Client: The target is a prefoldin subunit from Entamoeba.

Target sequence: MEEYQSSVRQYNNVHSRMMTMQKELYRIENVIDELQVQPKEIYVSLGKAFVLSDYETLKKDIKEKRDNLENDIKKLEPMDASLAQKVNDAQERLIKSMKAQQK

Starting minibinder sequence: GVEWETEDDGNVIIFYKVPGTNMLFIFNLTFDDLRNRDFGLDEVPLSKEQKRAALRALDAVADEVLSQ

Backbone model:
Amino acid sequence: MEEYQSSVRQYNNVHSRMMTMQKELYRIENVIDELQVQPKEIYVSLGKAFVLSDYETLKKDIKEKRDNLENDIKKLEPMDASLAQKVNDAQERLIKSMKAQQK
Amino acid sequence: GVEWETEDDGNVIIFYKVPGTNMLFIFNLTFDDLRNRDFGLDEVPLSKEQKRAALRALDAVADEVLSQ
Repeated sequence: MEEYQSSVRQYNNVHSRMMTMQKELYRIENVIDELQVQPKEIYVSLGKAFVLSDYETLKKDIKEKRDNLENDIKKLEPMDASLAQKVNDAQERLIKSMKAQQK
Repeated sequence: GVEWETEDDGNVIIFYKVPGTNMLFIFNLTFDDLRNRDFGLDEVPLSKEQKRAALRALDAVADEVLSQ
């Protein structure tokens, strides 16, 4: 029981992080799609004021964030898969143990 | 359209493209700014109609972010 519950907690932690990162990736990709057509003016908040911003710098920074996030997700995918298998294995051991307690 | 992301330091960055125009506004707001609905729209170079549309979009983002 404790092995199973611990494995589920580990899996849920990693899996929820990966899902959150995938949602963020989706939003960033939408921004990149919108930036395919260069905006005439880009205003960035600075305290209570707005300043004009450079398109090429913004585009570069957002694409770097997209690339970093993709790489981080790719690093988590093997851990997510390994923890999912660990949960399945622990569940099978628990079921086997419970059946052994029955006649 | 409107898109947003949460920063590790507790800020939210909101990308808002003004409908019918080729202007992009980027709002860098704290969670306190979102809770107080303090978006700084009084200081932007937009028409009243454009500000109302932006306010609706920013309110929706605040609702979603604060519900998480």

Consultant: Every structure and outcome here comes from computational prediction, not from measurement.

Client: Does the binder mutant with E5R, N22D and F27A bind more poorly than the starting design, or at least as well?

Consultant: It is predicted to bind more poorly, so the start remains the parent. In the parent, Glu5 forms a salt bridge with target Lys65, Asn22 hydrogen-bonds to the backbone of target Gln38, and Phe27 rests on target Phe50. The new arginine may repel that lysine, but the mutant cannot be placed reliably and no single mutation can be blamed.

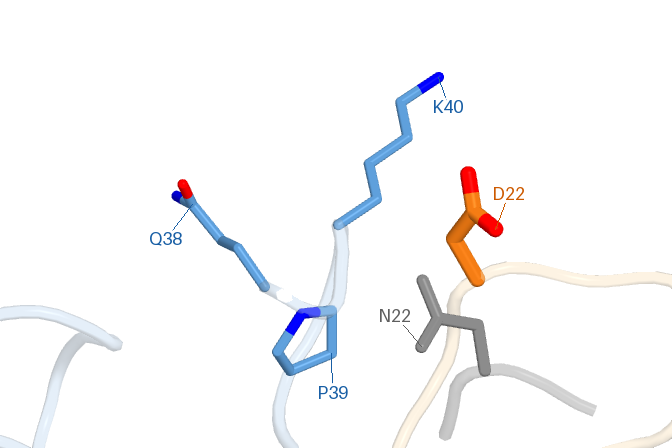
N22D is shown with target Gln38, Pro39 and Lys40, with the old side chain gray, the new one orange and target residues blue. Here and below, any dashes link polar atoms that lie close in one sampled model; the discussion ignores those that don't recur across predictions.

Client: Does F25L make this a better binder?

Consultant: No, predicted binding is about the same, and the parent stays. Phe25, on the binder's third strand, lies against target Tyr43 and Phe50. Leucine may be an adequate hydrophobic substitute, though its contacts are uncertain.

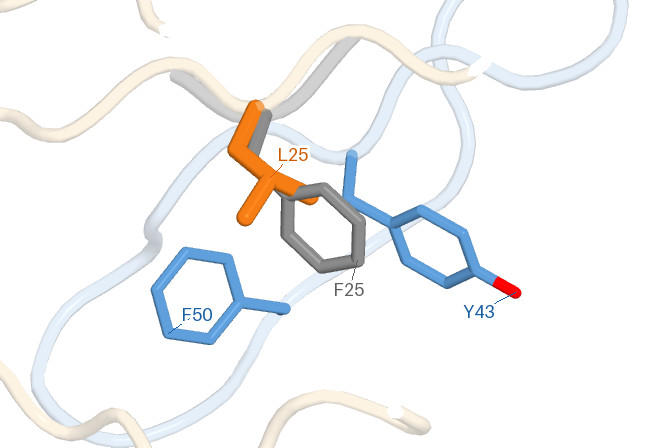
F25L is shown with target Tyr43 and Phe50.

Client: What is the impact of L24P on binding strength?

Consultant: Predicted strength decreases, so leucine stays. Binder Leu24 touches target Pro39 and Ile42, and its backbone hydrogen-bonds with target Glu41 and Tyr43. The mutant has no dependable model, but proline lacks an amide hydrogen and probably disrupts this strand pairing.

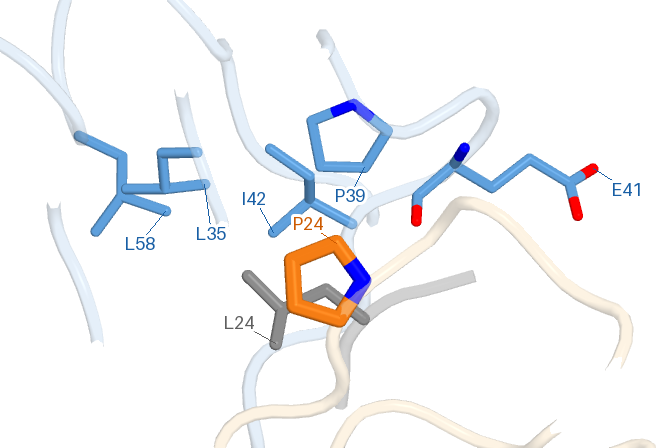
L24P is overlaid on the parent's pose with target Leu35, Pro39, Glu41, Ile42 and Leu58.

Client: After K17R, N22S and V44I, does the binder attach better?

Consultant: Yes, far better in the prediction, and this becomes the parent. In a binder loop, Lys17 only grazes target Glu34, whereas Arg17 forms a salt bridge with it and hydrogen-bonds to the backbones of target Glu34 and Val37. Binder Ser22 gives up the bond to target Gln38 but keeps the backbone pairing, and binder Ile44, like valine, meets target Phe50. Arginine's several hydrogen-bond donors plausibly help, though the mutations are not separated.

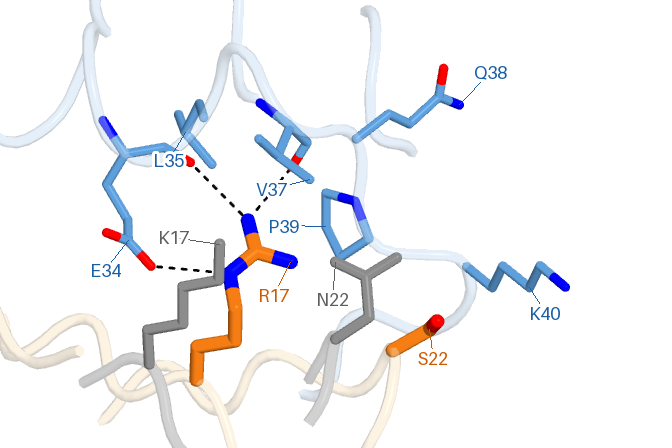
N22S and K17R are shown with target Glu34, Leu35, Val37, Gln38, Pro39 and Lys40.

Client: What is the net effect of W4Y with M23I?

Consultant: Essentially none is predicted, so neither is kept. On the binder's first strand, Tyr4 lies against target Arg27 as tryptophan does and adds a hydrogen bond to it. On the third, Ile23 keeps methionine's contact with target Tyr43 but loses that with Glu41.

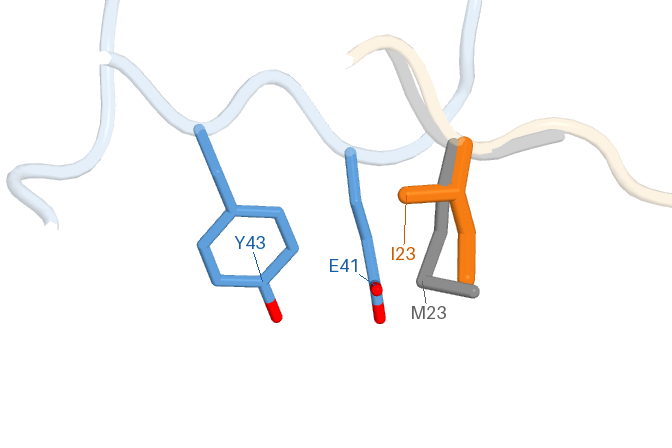
M23I is shown with target Glu41 and Tyr43.

Client: Does the mutant with M23I alone bind more poorly than the parent, or at least as well?

Consultant: Modelled binding is comparable, and methionine stays. Here both side chains touch target Glu41 and Tyr43, suggesting that either hydrophobic shape serves.

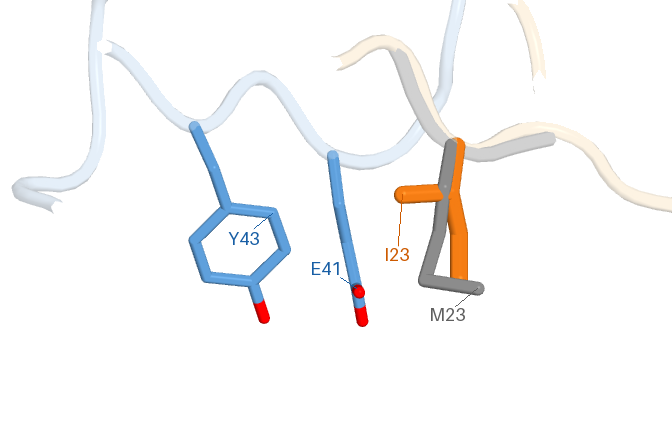
M23I is shown beside target Glu41 and Tyr43.

Client: Does E3P make it a better binder?

Consultant: Yes, it is predicted to, and this becomes the parent. Binder Glu3, in a loop, touches Asn30 and Val31 on a target helix but sits near the like charge of target Glu34. Proline fits against all three, so it probably replaces repulsion with useful packing.

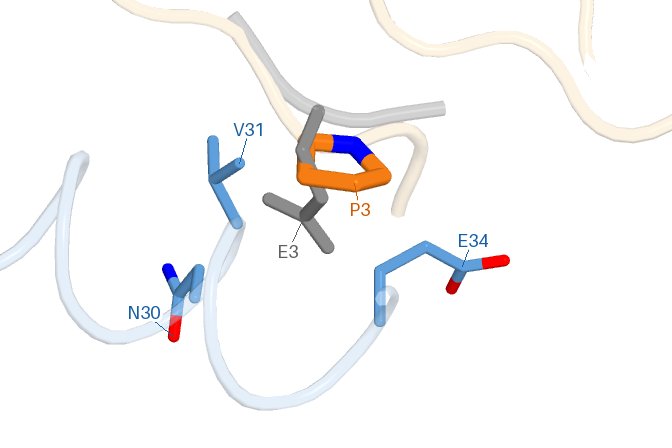
E3P is shown with target Asn30, Val31 and Glu34.

Client: How do E5V and F27R affect binding strength?

Consultant: Predicted strength falls sharply, and the parent stays. Valine cannot make binder Glu5's salt bridge with target Lys65, and arginine puts a charge where binder Phe27 meets target Phe50. Either could hurt, but without a trustworthy pose the cause remains open.

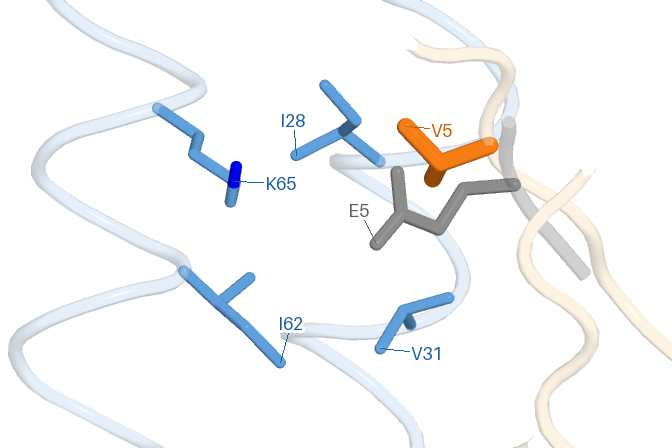
E5V is shown with target Ile28, Val31, Ile62 and Lys65.

Client: After R17M, F25I and E43D, does the binder attach better?

Consultant: No, it is expected to attach far less well, so none is kept. Binder Met17 touches target Val37 and Pro39 but loses arginine's salt bridge and hydrogen bonds. Binder Ile25 reaches target Phe50 but no longer Tyr43, and the shorter Asp43, in a binder loop, only brushes target Lys48, which glutamate lies against. Each loss may contribute.

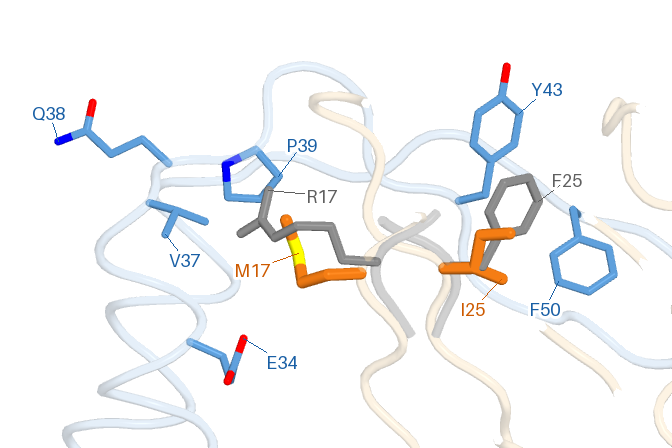
R17M and F25I are shown with target Glu34, Val37, Gln38, Pro39, Tyr43 and Phe50.

Client: What is the net effect of E5Y with E7D?

Consultant: A net gain in predicted binding, and both carry forward. Binder Tyr5 trades the salt bridge for packing against target Ile28 and Lys65, while binder Asp8 now pairs with that lysine. Binder Asp7, like the glutamate it replaces, hardly reaches it. The ring may suit the nonpolar surface of these target helices, though its effect is not isolated.

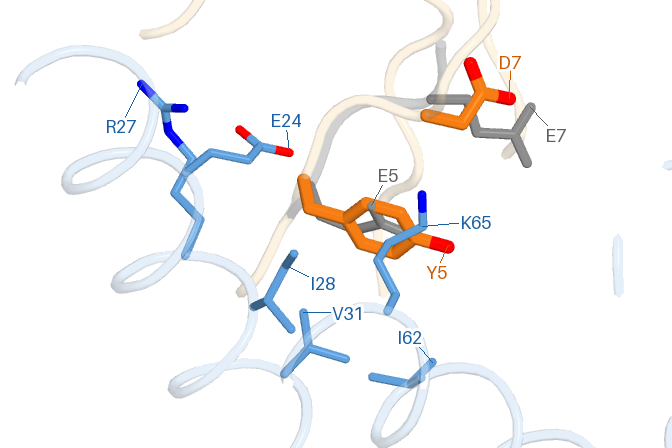
E5Y and E7D are shown with target Glu24, Arg27, Ile28, Val31, Ile62 and Lys65.

Client: Does the F27S mutant bind more poorly than the parent, or at least as well?

Consultant: It is predicted to bind more strongly and becomes the parent. On the binder's third strand, Phe27 rests on target Phe50, whereas serine only skims target Ser45 and Phe50, which does not explain a gain. Other contacts come and go: binder Glu43 now meets target Lys48, for instance, and binder Pro45 meets target Tyr43. The smaller residue may let that loop settle.

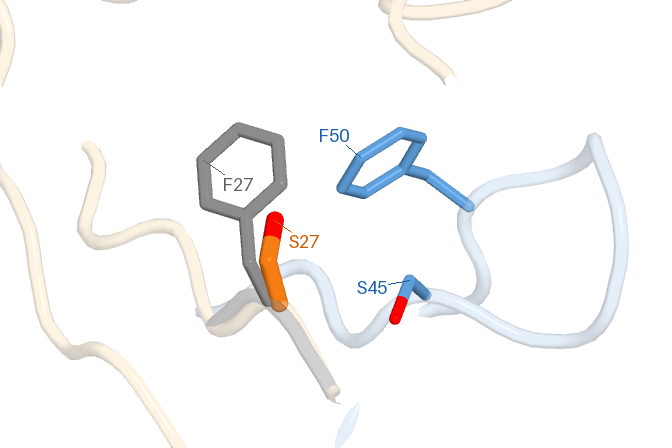
F27S is shown with target Ser45 and Phe50.

Client: Does L24H make it a better binder?

Consultant: No, a far worse one by prediction, so leucine stays. Binder His24 keeps the backbone hydrogen bonds and the contact with target Pro39, but loses target Ile42. Strand pairing alone seems insufficient, and a polar ring probably fits this hydrophobic spot poorly.

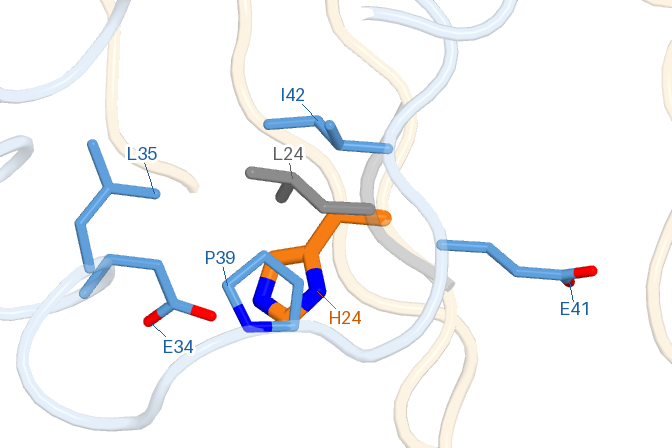
L24H is shown with target Glu34, Leu35, Pro39, Glu41 and Ile42.

Client: What is the impact of S22Y with P45Y?

Consultant: Computed binding strength drops steeply, and neither is kept. Binder Tyr22 retains the backbone bond with target Lys40 and adds packing there. Binder Pro45 sits against target Tyr43 and Phe50, while its replacement finds no stable contact. That loss is the likelier cause, though the pair is not separated.

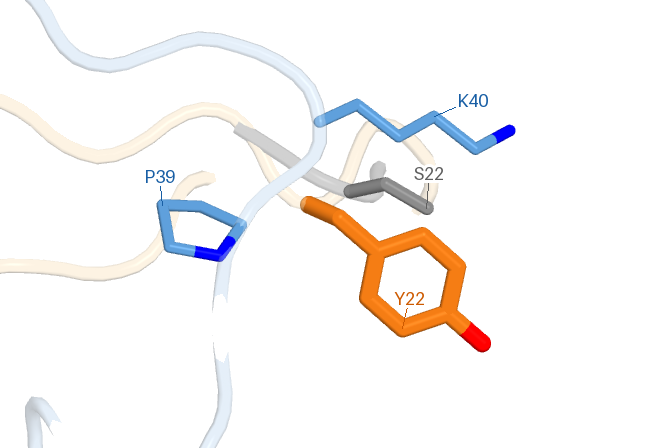
S22Y is shown with target Pro39 and Lys40.

Client: After W4Y alone, does the binder attach better?

Consultant: No, about as before in the model, so tryptophan stays. Tyrosine again lies on target Arg27 and adds a hydrogen bond, while binder Thr6 loses one to target Glu24. Either aromatic ring appears adequate.

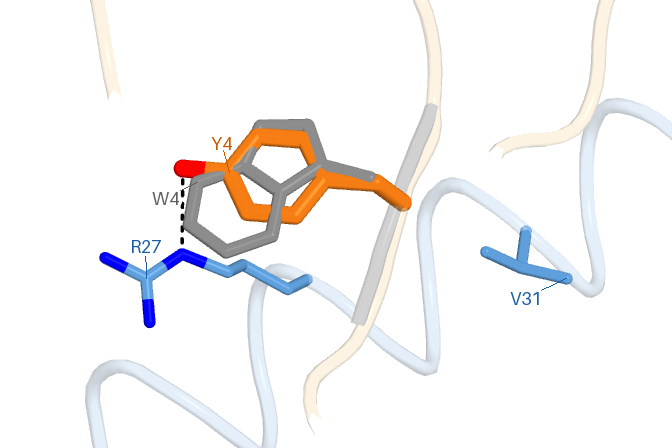
W4Y is shown with target Arg27 and Val31.

Client: What is the net effect of Y5F, S22D and F25R?

Consultant: A large net loss in predicted binding, so the parent stays. Binder Phe5 keeps target Ile28 and Lys65, exchanging Ile62 for Val31, and binder Asp22 adds a backbone bond with target Glu41. Binder Arg25 still touches target Phe50, but both it and binder Pro45 lose target Tyr43. A charge on this aromatic patch is a plausible cause, though the other mutations may contribute.

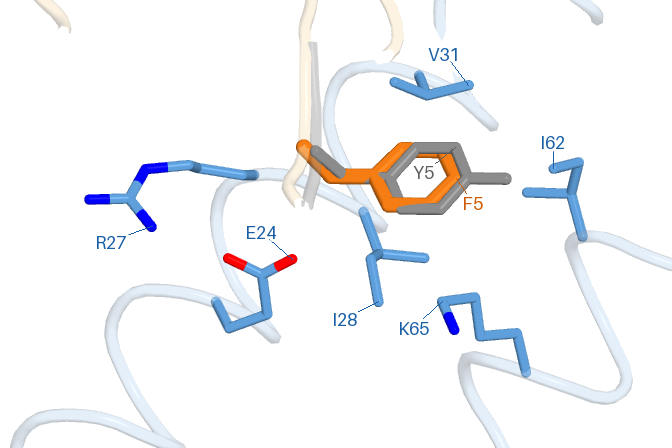
Y5F is shown with target Glu24, Arg27, Ile28, Val31, Ile62 and Lys65.

Client: Does the mutant with T6I and S27F bind more poorly than the parent, or at least as well?

Consultant: It is predicted to bind more poorly, and neither mutation is kept. On the binder's first strand, Ile6 loses threonine's hydrogen bonds to target Glu24. Binder Phe27 regains target Phe50, but binder Glu43 and Pro45 lose target Lys48 and Tyr43, respectively. This mirrors F27S, although both mutations may matter.

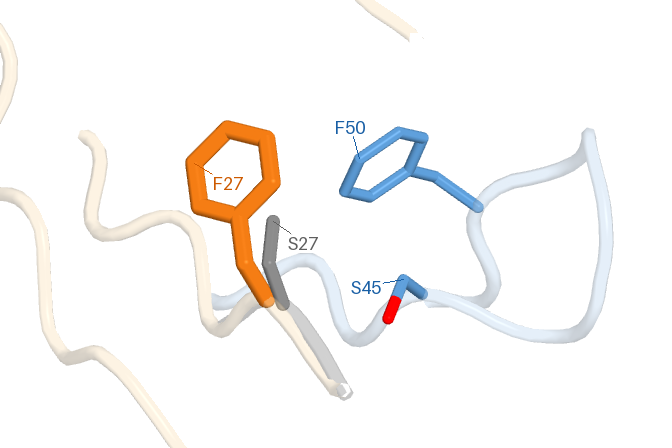
S27F is shown with target Ser45 and Phe50.

Client: Which design ranks best overall?

Consultant: The parent carrying E3P, E5Y, E7D, K17R, N22S, F27S and V44I. It is predicted to bind far better than the start, with a confidently modelled interface.

Final sequence: GVPWYTDDDGNVIIFYRVPGTSMLFISNLTFDDLRNRDFGLDEIPLSKEQKRAALRALDAVADEVLSQ

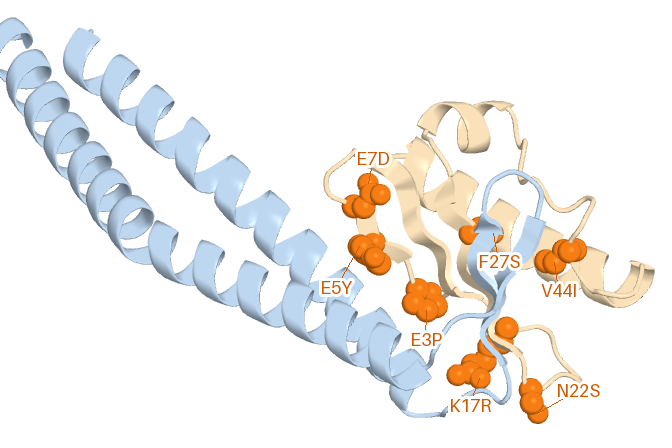
The whole final complex is shown with the target pale blue, the binder pale orange and side chains that differ from the start as orange spheres.

Client: What does this target want from a binder?

Consultant: The predictions favor a binder strand whose Leu24, Ile26 and Asn28 make backbone hydrogen bonds along target Glu41, Tyr43 and Ser45. Hydrophobic side chains accompany that pairing: binder Leu24 and Ile26 cover target Ile42, while binder Phe25, Ile44 and Pro45 cover the patch formed by target Tyr43 and Phe50. At binder position 27, small serine is preferred to phenylalanine.

Against the target helices, they favor binder Pro3 and Arg17 near target Glu34, aromatic rings at binder positions 4 and 5, and a hydrogen-bonding binder Thr6 by target Glu24. The support for positions 5, 6 and 17 comes only from combined mutations.

In the binder, they disfavor proline or histidine at 24 and glutamate at 3. Less certainly, they also argue against arginine at 25 or 27, isoleucine at 25, methionine at 17 and tyrosine at 45.